The target is KdsC, a 3-deoxy-D-manno-octulosonate 8-phosphate phosphatase from Bacteroidota.

Target sequence: MKNYKEKLKNITTIILDYDGVMTDGKMYITEDGKEIRAGNVKDGYILQLLMKKGFNVVILSGSHAKSIMWRSKSLKINDIHLGVVNKLYEYELIKQKLNITDEEILFIGDDLPDYELMNKVGISVCPADAAQEIKEIADYISRYGGGKGCVREIGEQILKAQNKWMDKDCFEW

Starting nanobody sequence: QLQLVESGGGLVQAGGSMRLSCAASRNIRGLEVGWHRQAPGKQRELVAKIRKGFTEYSDSVKGRFTISRDNTKNTVYLQMNSLKVEDTAVYYCAAGKFLGGYSYWGQGTQVTVSS

The two are predicted to dock like this:
Amino acid sequence: MKNYKEKLKNITTIILDYDGVMTDGKMYITEDGKEIRAGNVKDGYILQLLMKKGFNVVILSGSHAKSIMWRSKSLKINDIHLGVVNKLYEYELIKQKLNITDEEILFIGDDLPDYELMNKVGISVCPADAAQEIKEIADYISRYGGGKGCVREIGEQILKAQNKWMDKDCFEW
Amino acid sequence: QLQLVESGGGLVQAGGSMRLSCAASRNIRGLEVGWHRQAPGKQRELVAKIRKGFTEYSDSVKGRFTISRDNTKNTVYLQMNSLKVEDTAVYYCAAGKFLGGYSYWGQGTQVTVSS
């Protein structure tokens, strides 16, 4: 895919939905109302590597859940947007804060709240198990479902396209 | 499953302007849409394309043609200014996935530029 590979070279910023992207969409809800989420270690590795390489990594979620905050901070992600009602509005604020353009941005989303943002970013990606309407408009559909390595796959593609894969930084946490 | 219908072609004097429309039978979000043209005896060539808000133009039309999209009407436009006799061709609208090439084609509309 020459055109996709060329566009990956422009990416400086990865914006991630959380549930259904960083997770498989399951939550354990305890009787006292706590939400427990499972993460993917391979996704964690690639996100930390991307940040080591100077990429911006942004979490953009409609949820207020503490588990999302704790996981994001454990990965050293500082650009965390929770409780977001209108993702497109928040996206414009993120662009201003980071001084970046649509062409520089890859977004991974999975469901209808992501729809308008998917049509705005330079590259839009969805997991294999995303909503049908999201898969119909995504630039790339991952081979993997949410929480099952889709983020890892995309992070590898970016680093390979930019000639930043399999070097010294990759061999350390 | 996707139908594309071009309109707006016809006869125009050199130096004049014309706007072509490409009406799609359904939502064209997620698609790249291109205008192509084929002059007599020549191969079909890309003129302009649009994906989301990103546009690209062939060198022969840069600064004279503008492609735009109205997603509420499922329509893509080609505004052609400063027309030249060399722009005479059948103009085709085509659409497809960003990675999959153009899978859907209109039947074309004739543009004739007279000196």

All structures and binding outcomes here are computed predictions rather than measurements.

Round 1 makes the mutations R29G and F54M, after which the binder shows a large predicted loss in affinity relative to the start. Originally, R29 forms a salt bridge with target E116 and rests against Y115 and N119, while binder F54 covers target D102, E103, V121 and G122. The variant cannot be placed reliably on the target, and the effects of its mutations cannot be separated.

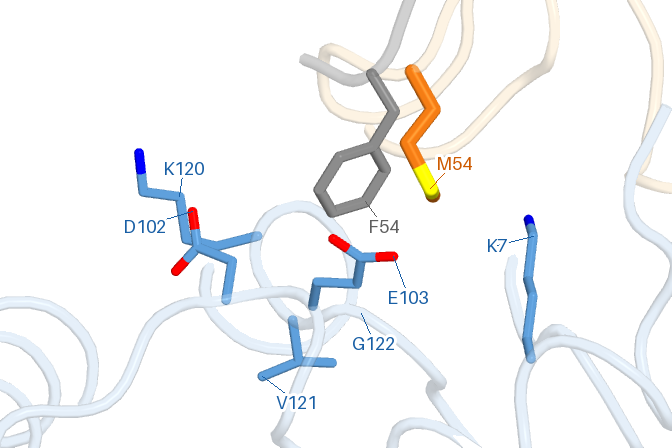
F54M is shown near target D102, E103, V121 and G122, with the old side chain gray, the new one orange and target residues blue. The close-ups each come from a single predicted structure, whose polar contacts are dashed; the text follows the consensus of the predictions, so the two can differ.

Round 2 tests F54I against the start: predicted binding is far weaker. No dependable binding position emerges. Isoleucine is still hydrophobic, so the target patch around V121 and G122 probably needs the flat shape or reach of phenylalanine as well.

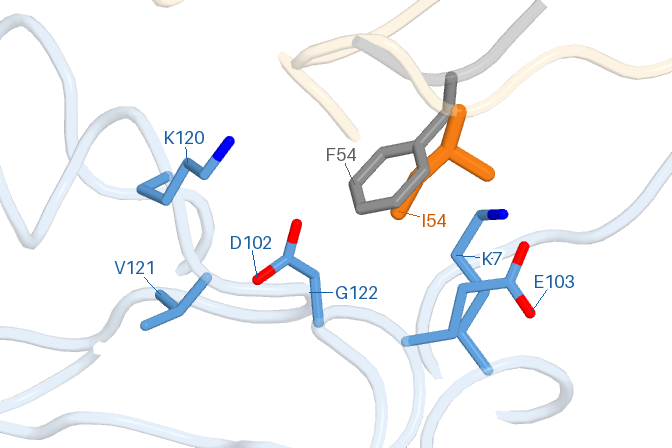
F54I is shown near target D102, E103, V121 and G122.

In round 3, the binder carrying G30I, F54S and E56W shows a large loss of predicted affinity compared with the start. These mutations remove the F54 ring and the salt bridge from E56 to target K7, and add bulk where G30 grazes target N119 and I137. With the new geometry uncertain, any of them could be responsible.

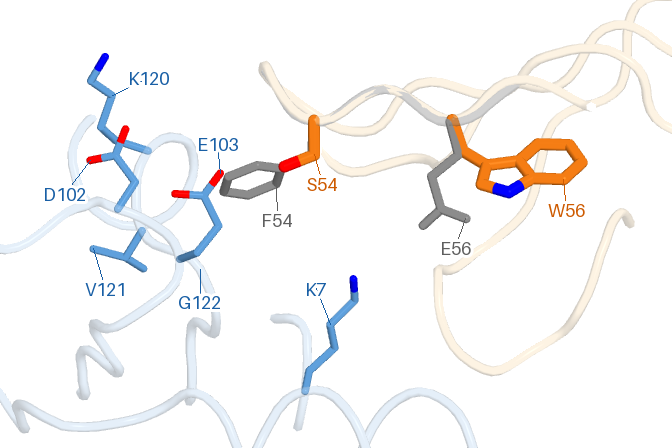
F54S and E56W are overlaid on the earlier pose near target K7, E103 and V121.

After R29L in round 4, the binder is predicted to roughly match the start, which remains the best design so far. Leucine gives up the salt bridge to target E116 and only brushes Y115, N119 and I137. Elsewhere, binder L46 and K49 replace L99 against target M1, and K49 hydrogen-bonds to the target K2 backbone. The arginine's contacts appear dispensable, or are offset by these shifts.

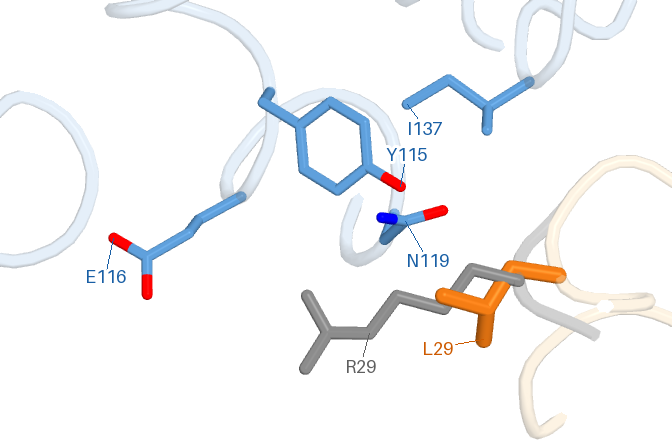
R29L is shown beside target Y115, E116, N119 and I137.

Round 5 sets G30P, E56D and L99F against the start: modeled binding is weaker. Proline restricts the CDR1 backbone, aspartate shortens the side chain reaching target K7, and phenylalanine enlarges the one lying on target M1 and Y4. No reliable structure shows which change matters.

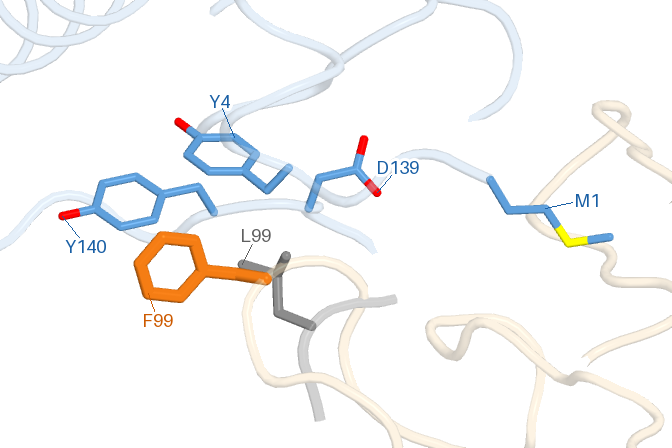
L99F is shown with target M1, Y4, D139 and Y140.

In round 6, the binder carrying L99F alone shows a predicted gain in affinity over the start and becomes the best design so far. Where leucine meets target M1 and Y4, phenylalanine meets Y4 and Y140, plausibly because its ring suits these aromatic neighbors. Binder R29 also stops packing against target N119. The loss in round 5 therefore seems to involve G30P, E56D or both.

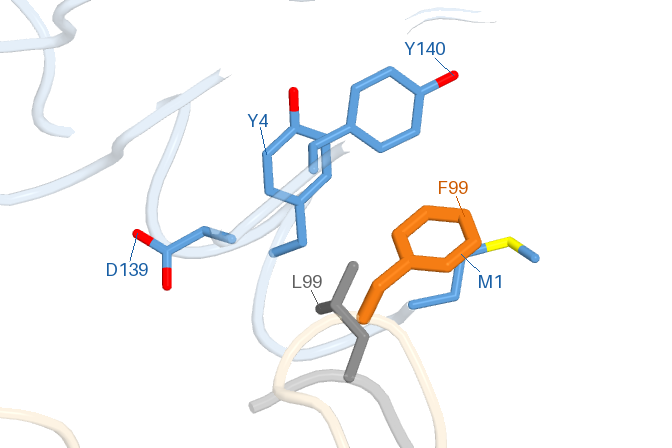
L99F is shown among target M1, Y4, D139 and Y140.

After R29Y, G30A and F99Y in round 7, predicted affinity falls far below that of the L99F design. Binder R29 and G30 have only glancing contacts beforehand, whereas F99 sits against target Y4 and Y140. An added hydroxyl might fit poorly there, but the complex is too uncertain to exclude the CDR1 mutations as the cause.

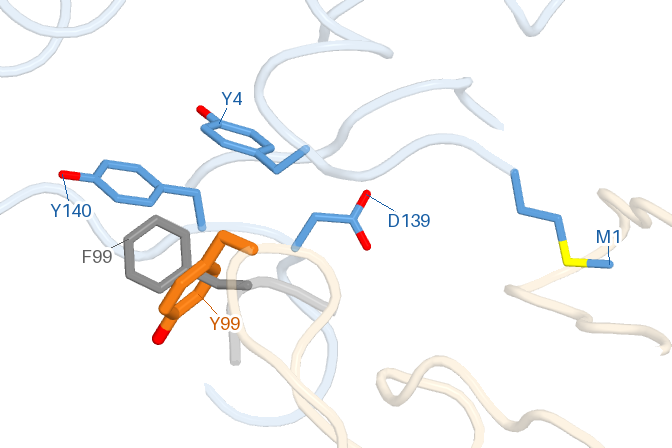
F99Y is shown near target Y4 and Y140.

Round 8 compares R29I, K52L and F54W with the best design so far: computed binding is far weaker. Leucine cannot reproduce the K52 salt bridge to target D139 or its hydrogen bond to the V121 backbone, and tryptophan may be too large for the F54 site. Both explanations are inferences, since the variant has no clear placement.

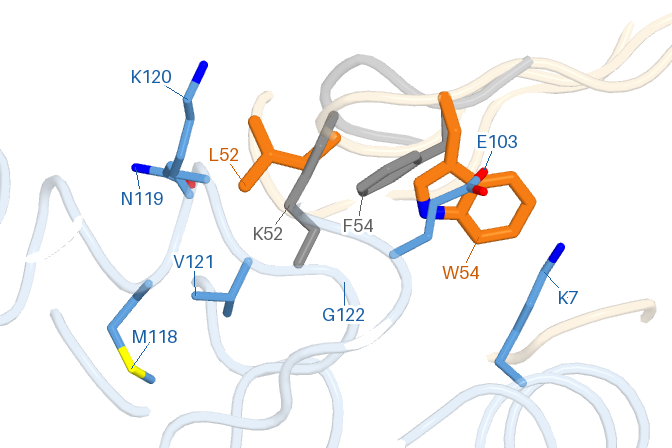
K52L and F54W are overlaid on the earlier pose near target E103, N119 and V121.

In round 9, the binder carrying F54M and F99I shows a predicted loss of affinity against the best design so far. M54 keeps contact with target E103 and G122 but loses D102 and V121. Binder I99 retains target Y4 and Y140 and adds M1 and D139, including a backbone hydrogen bond with M1. These additions apparently do not make up for removing both rings.

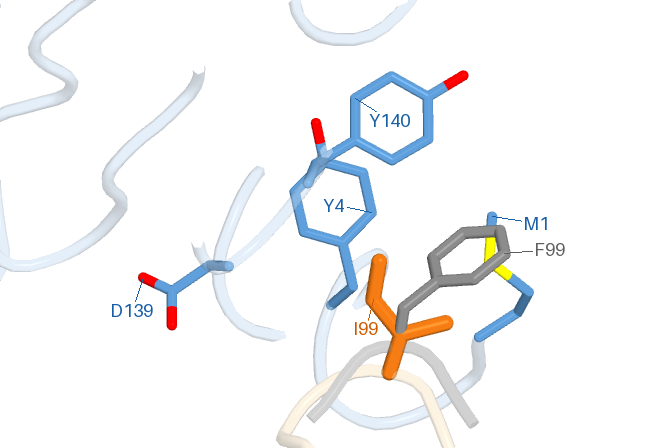
F99I is shown with target M1, Y4, D139 and Y140.

After K49E and K52Y in round 10, expected affinity drops sharply relative to the best design so far. Beforehand, K49 hydrogen-bonds to target N3 and K52 pairs with target D139. The new contacts are unresolved, but losing positive charge beside that aspartate is a plausible cost.

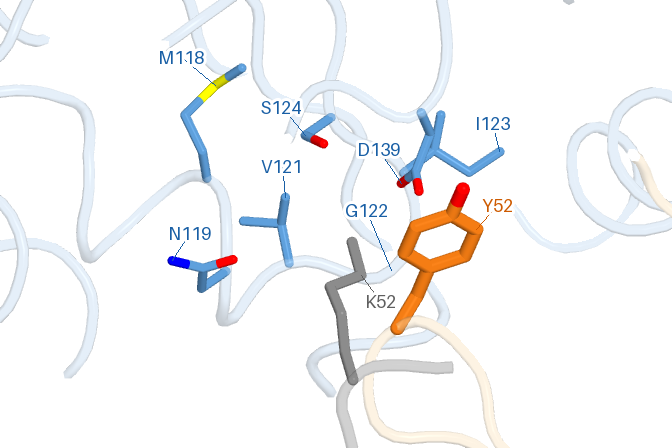
K52Y is overlaid on the earlier pose near target N119, V121 and D139.

Round 11 tests R29G, E32D and F54G against the best design so far: predicted binding is far weaker. Glycine removes all side-chain packing at position 54, and shortening E32 may break its hydrogen bond to target N3. No trustworthy complex is obtained, though round 2 makes the missing ring a likely contributor.

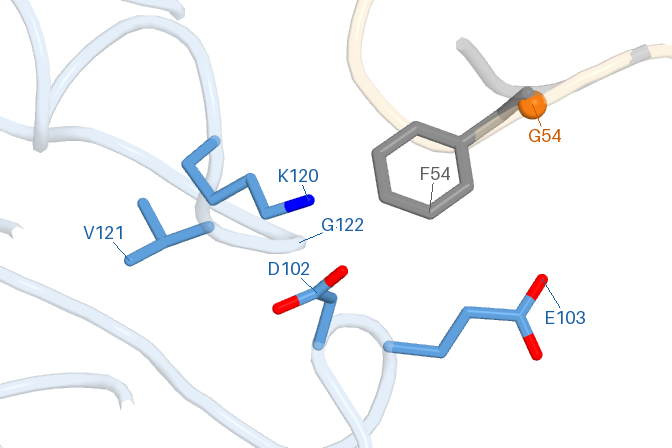
F54G is overlaid on the earlier pose near target D102, E103, V121 and G122.

In round 12, the binder carrying K49Y and F54Y shows a large modeled loss of affinity compared with the best design so far. Y54 keeps a ring but adds a hydroxyl that the site may not accommodate, while Y49 replaces the lysine bonded to target N3. The binding geometry is unclear, and either mutation could explain the result.

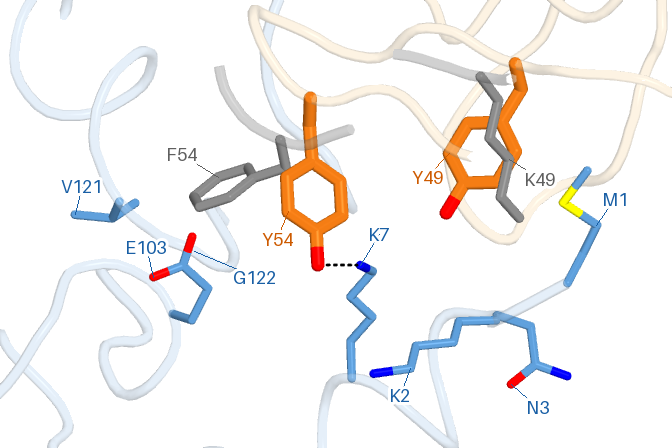
F54Y and K49Y are shown near target N3, E103, V121 and G122.

After R29E, F54P and E56A in round 13, the binder is expected to bind far more weakly than the best design so far. It loses both the F54 ring and the salt bridge to target K7, and E29 may be repelled by target E136. There is no firm structure to distinguish these effects.

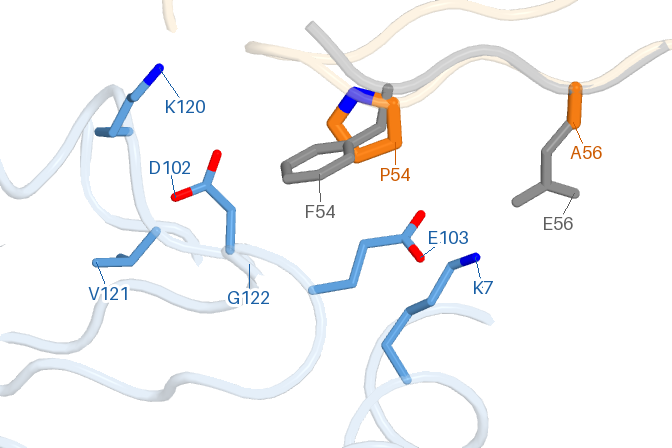
F54P and E56A are overlaid on the earlier pose near target K7, E103 and V121.

Round 14 sets K52R, G100M and Y102F against the best design so far: predicted binding is stronger, and all three are carried forward. R52 keeps the salt bridge to target D139 and extends its backbone hydrogen bonding from target V121 to N119 and G122. Binder M100, like the glycine, only grazes target M1, and binder position 102 has no lasting contact with either side chain. Arginine makes the most visible difference, but its contribution is not isolated.

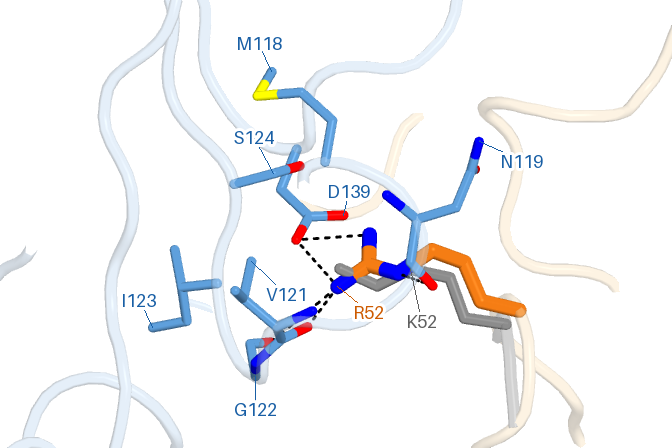
K52R is shown with target N119, V121, G122 and D139.

In round 15, the binder carrying G30M and K49F shows a large predicted loss of affinity relative to the round 14 design. G30 only skims target E136 and I137, and K49 only skims target N3, so lost contacts explain little. The bulkier replacements might crowd the interface or distort the loops, but the variant cannot be positioned with confidence.

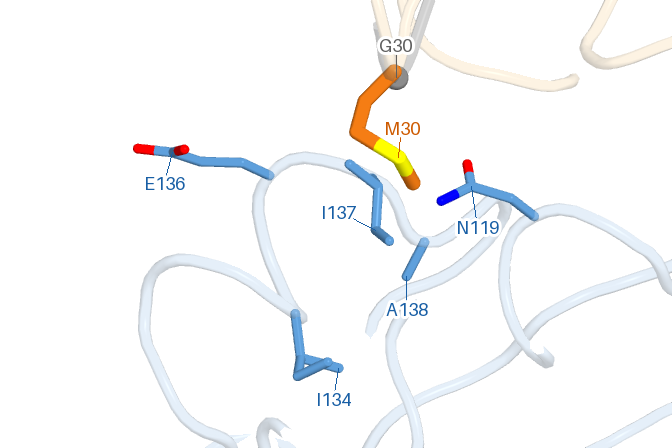
G30M is overlaid on the earlier pose near target N119, E136 and I137.

After R52K and M100E in round 16, the binder shows a predicted gain in affinity over the best design so far, and both mutations are kept. The restored lysine still pairs with target D139 and hydrogen-bonds to the M118 and V121 backbone. Binder E100 lightly touches target K2, a possibly favorable charge match.

Nearby contacts also rearrange. Binder F98 leaves target N3 and Y4 and forms a hydrogen bond from its backbone to target K7, which loses its salt bridge with binder E56. F99 gains packing against target K7 and L8. This reseating of CDR3 may explain the gain, although neither mutation can be credited alone.

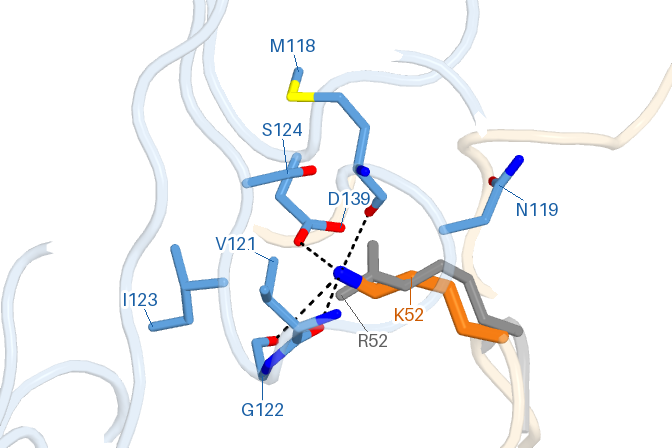
R52K is shown with target M118, N119, V121 and D139.

Round 17 tests F99M against the round 16 design: computed binding is weaker. Methionine keeps target M1 and Y140 and picks up Y4, but loses K7, L8, I123 and D139. Binder F98 and E56 return to their earlier contacts, and R51 packs less against target D139. The phenyl ring thus appears to support the rearranged CDR3 better than a flexible chain does.

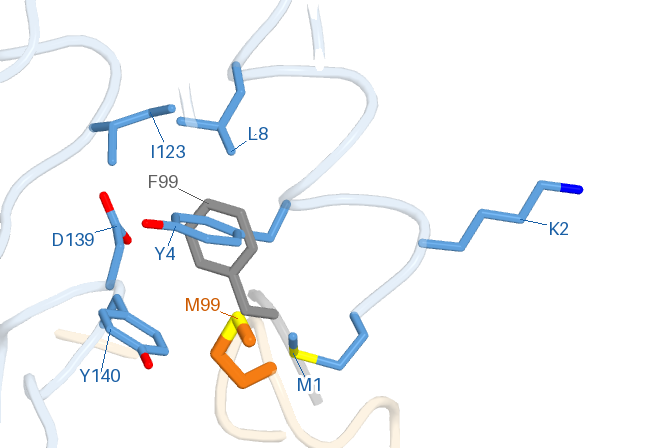
F99M is shown among target M1, Y4, L8, I123 and Y140.

In round 18, the binder carrying R51K and F98Y shows a large predicted loss of affinity compared with the best design so far. R51 links target D139 and the G122 backbone, which lysine's smaller charged group may be unable to do. F98 lies against target K7, I123 and D139, where a hydroxyl may not fit. The variant yields no reliable complex, so the cause remains open.

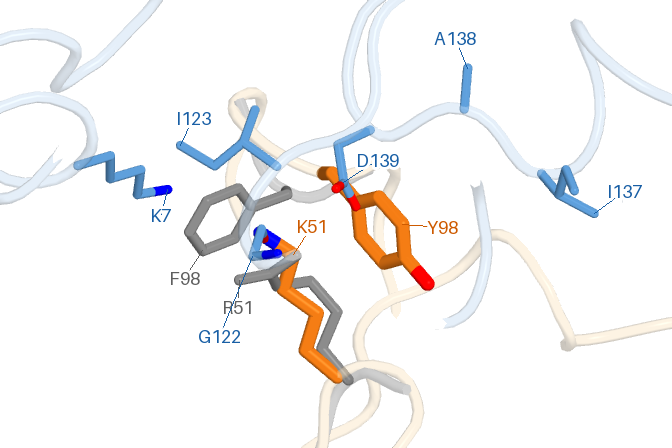
F98Y and R51K are overlaid on the earlier pose near target K7, G122, I123 and D139.

The best design overall comes from round 16 and differs from the start by L99F, G100E and Y102F. It is predicted to bind far more strongly than the start, with moderate confidence in the modeled interface.

Final sequence: QLQLVESGGGLVQAGGSMRLSCAASRNIRGLEVGWHRQAPGKQRELVAKIRKGFTEYSDSVKGRFTISRDNTKNTVYLQMNSLKVEDTAVYYCAAGKFFEGFSYWGQGTQVTVSS

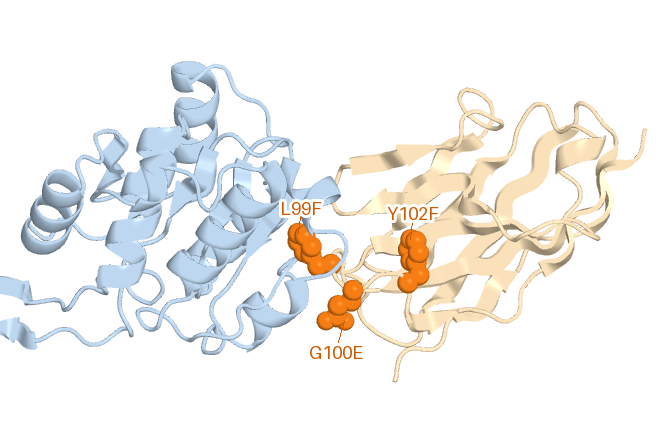
The final complex is shown with the target pale blue, the binder pale orange and side chains that differ from the start as orange spheres.

The predictions favor a binder that combines positive charge around target D139 with phenyl rings on the neighboring surfaces. Binder R51 and a lysine or arginine at 52 pair with that aspartate and hydrogen-bond to the target backbone between M118 and G122, while binder K97 bonds to the backbone of target K135, E136 and A138. Phenylalanine is favored at 54, over target D102, E103, V121 and G122, and at 99, between the target's N-terminal residues and I123, D139 and Y140. Single mutations support both choices, whereas evidence for R51, K52 and F98 comes from contacts and combined mutations, and K97 is never varied.

Binder position 29 tolerates leucine, and E100 and F102 accompany predicted gains without being tested alone. The predictions argue against replacing F54 or F99, even with other hydrophobic residues. More tentatively, they disfavor removing the positive charge at 52, enlarging G30 or substituting K49.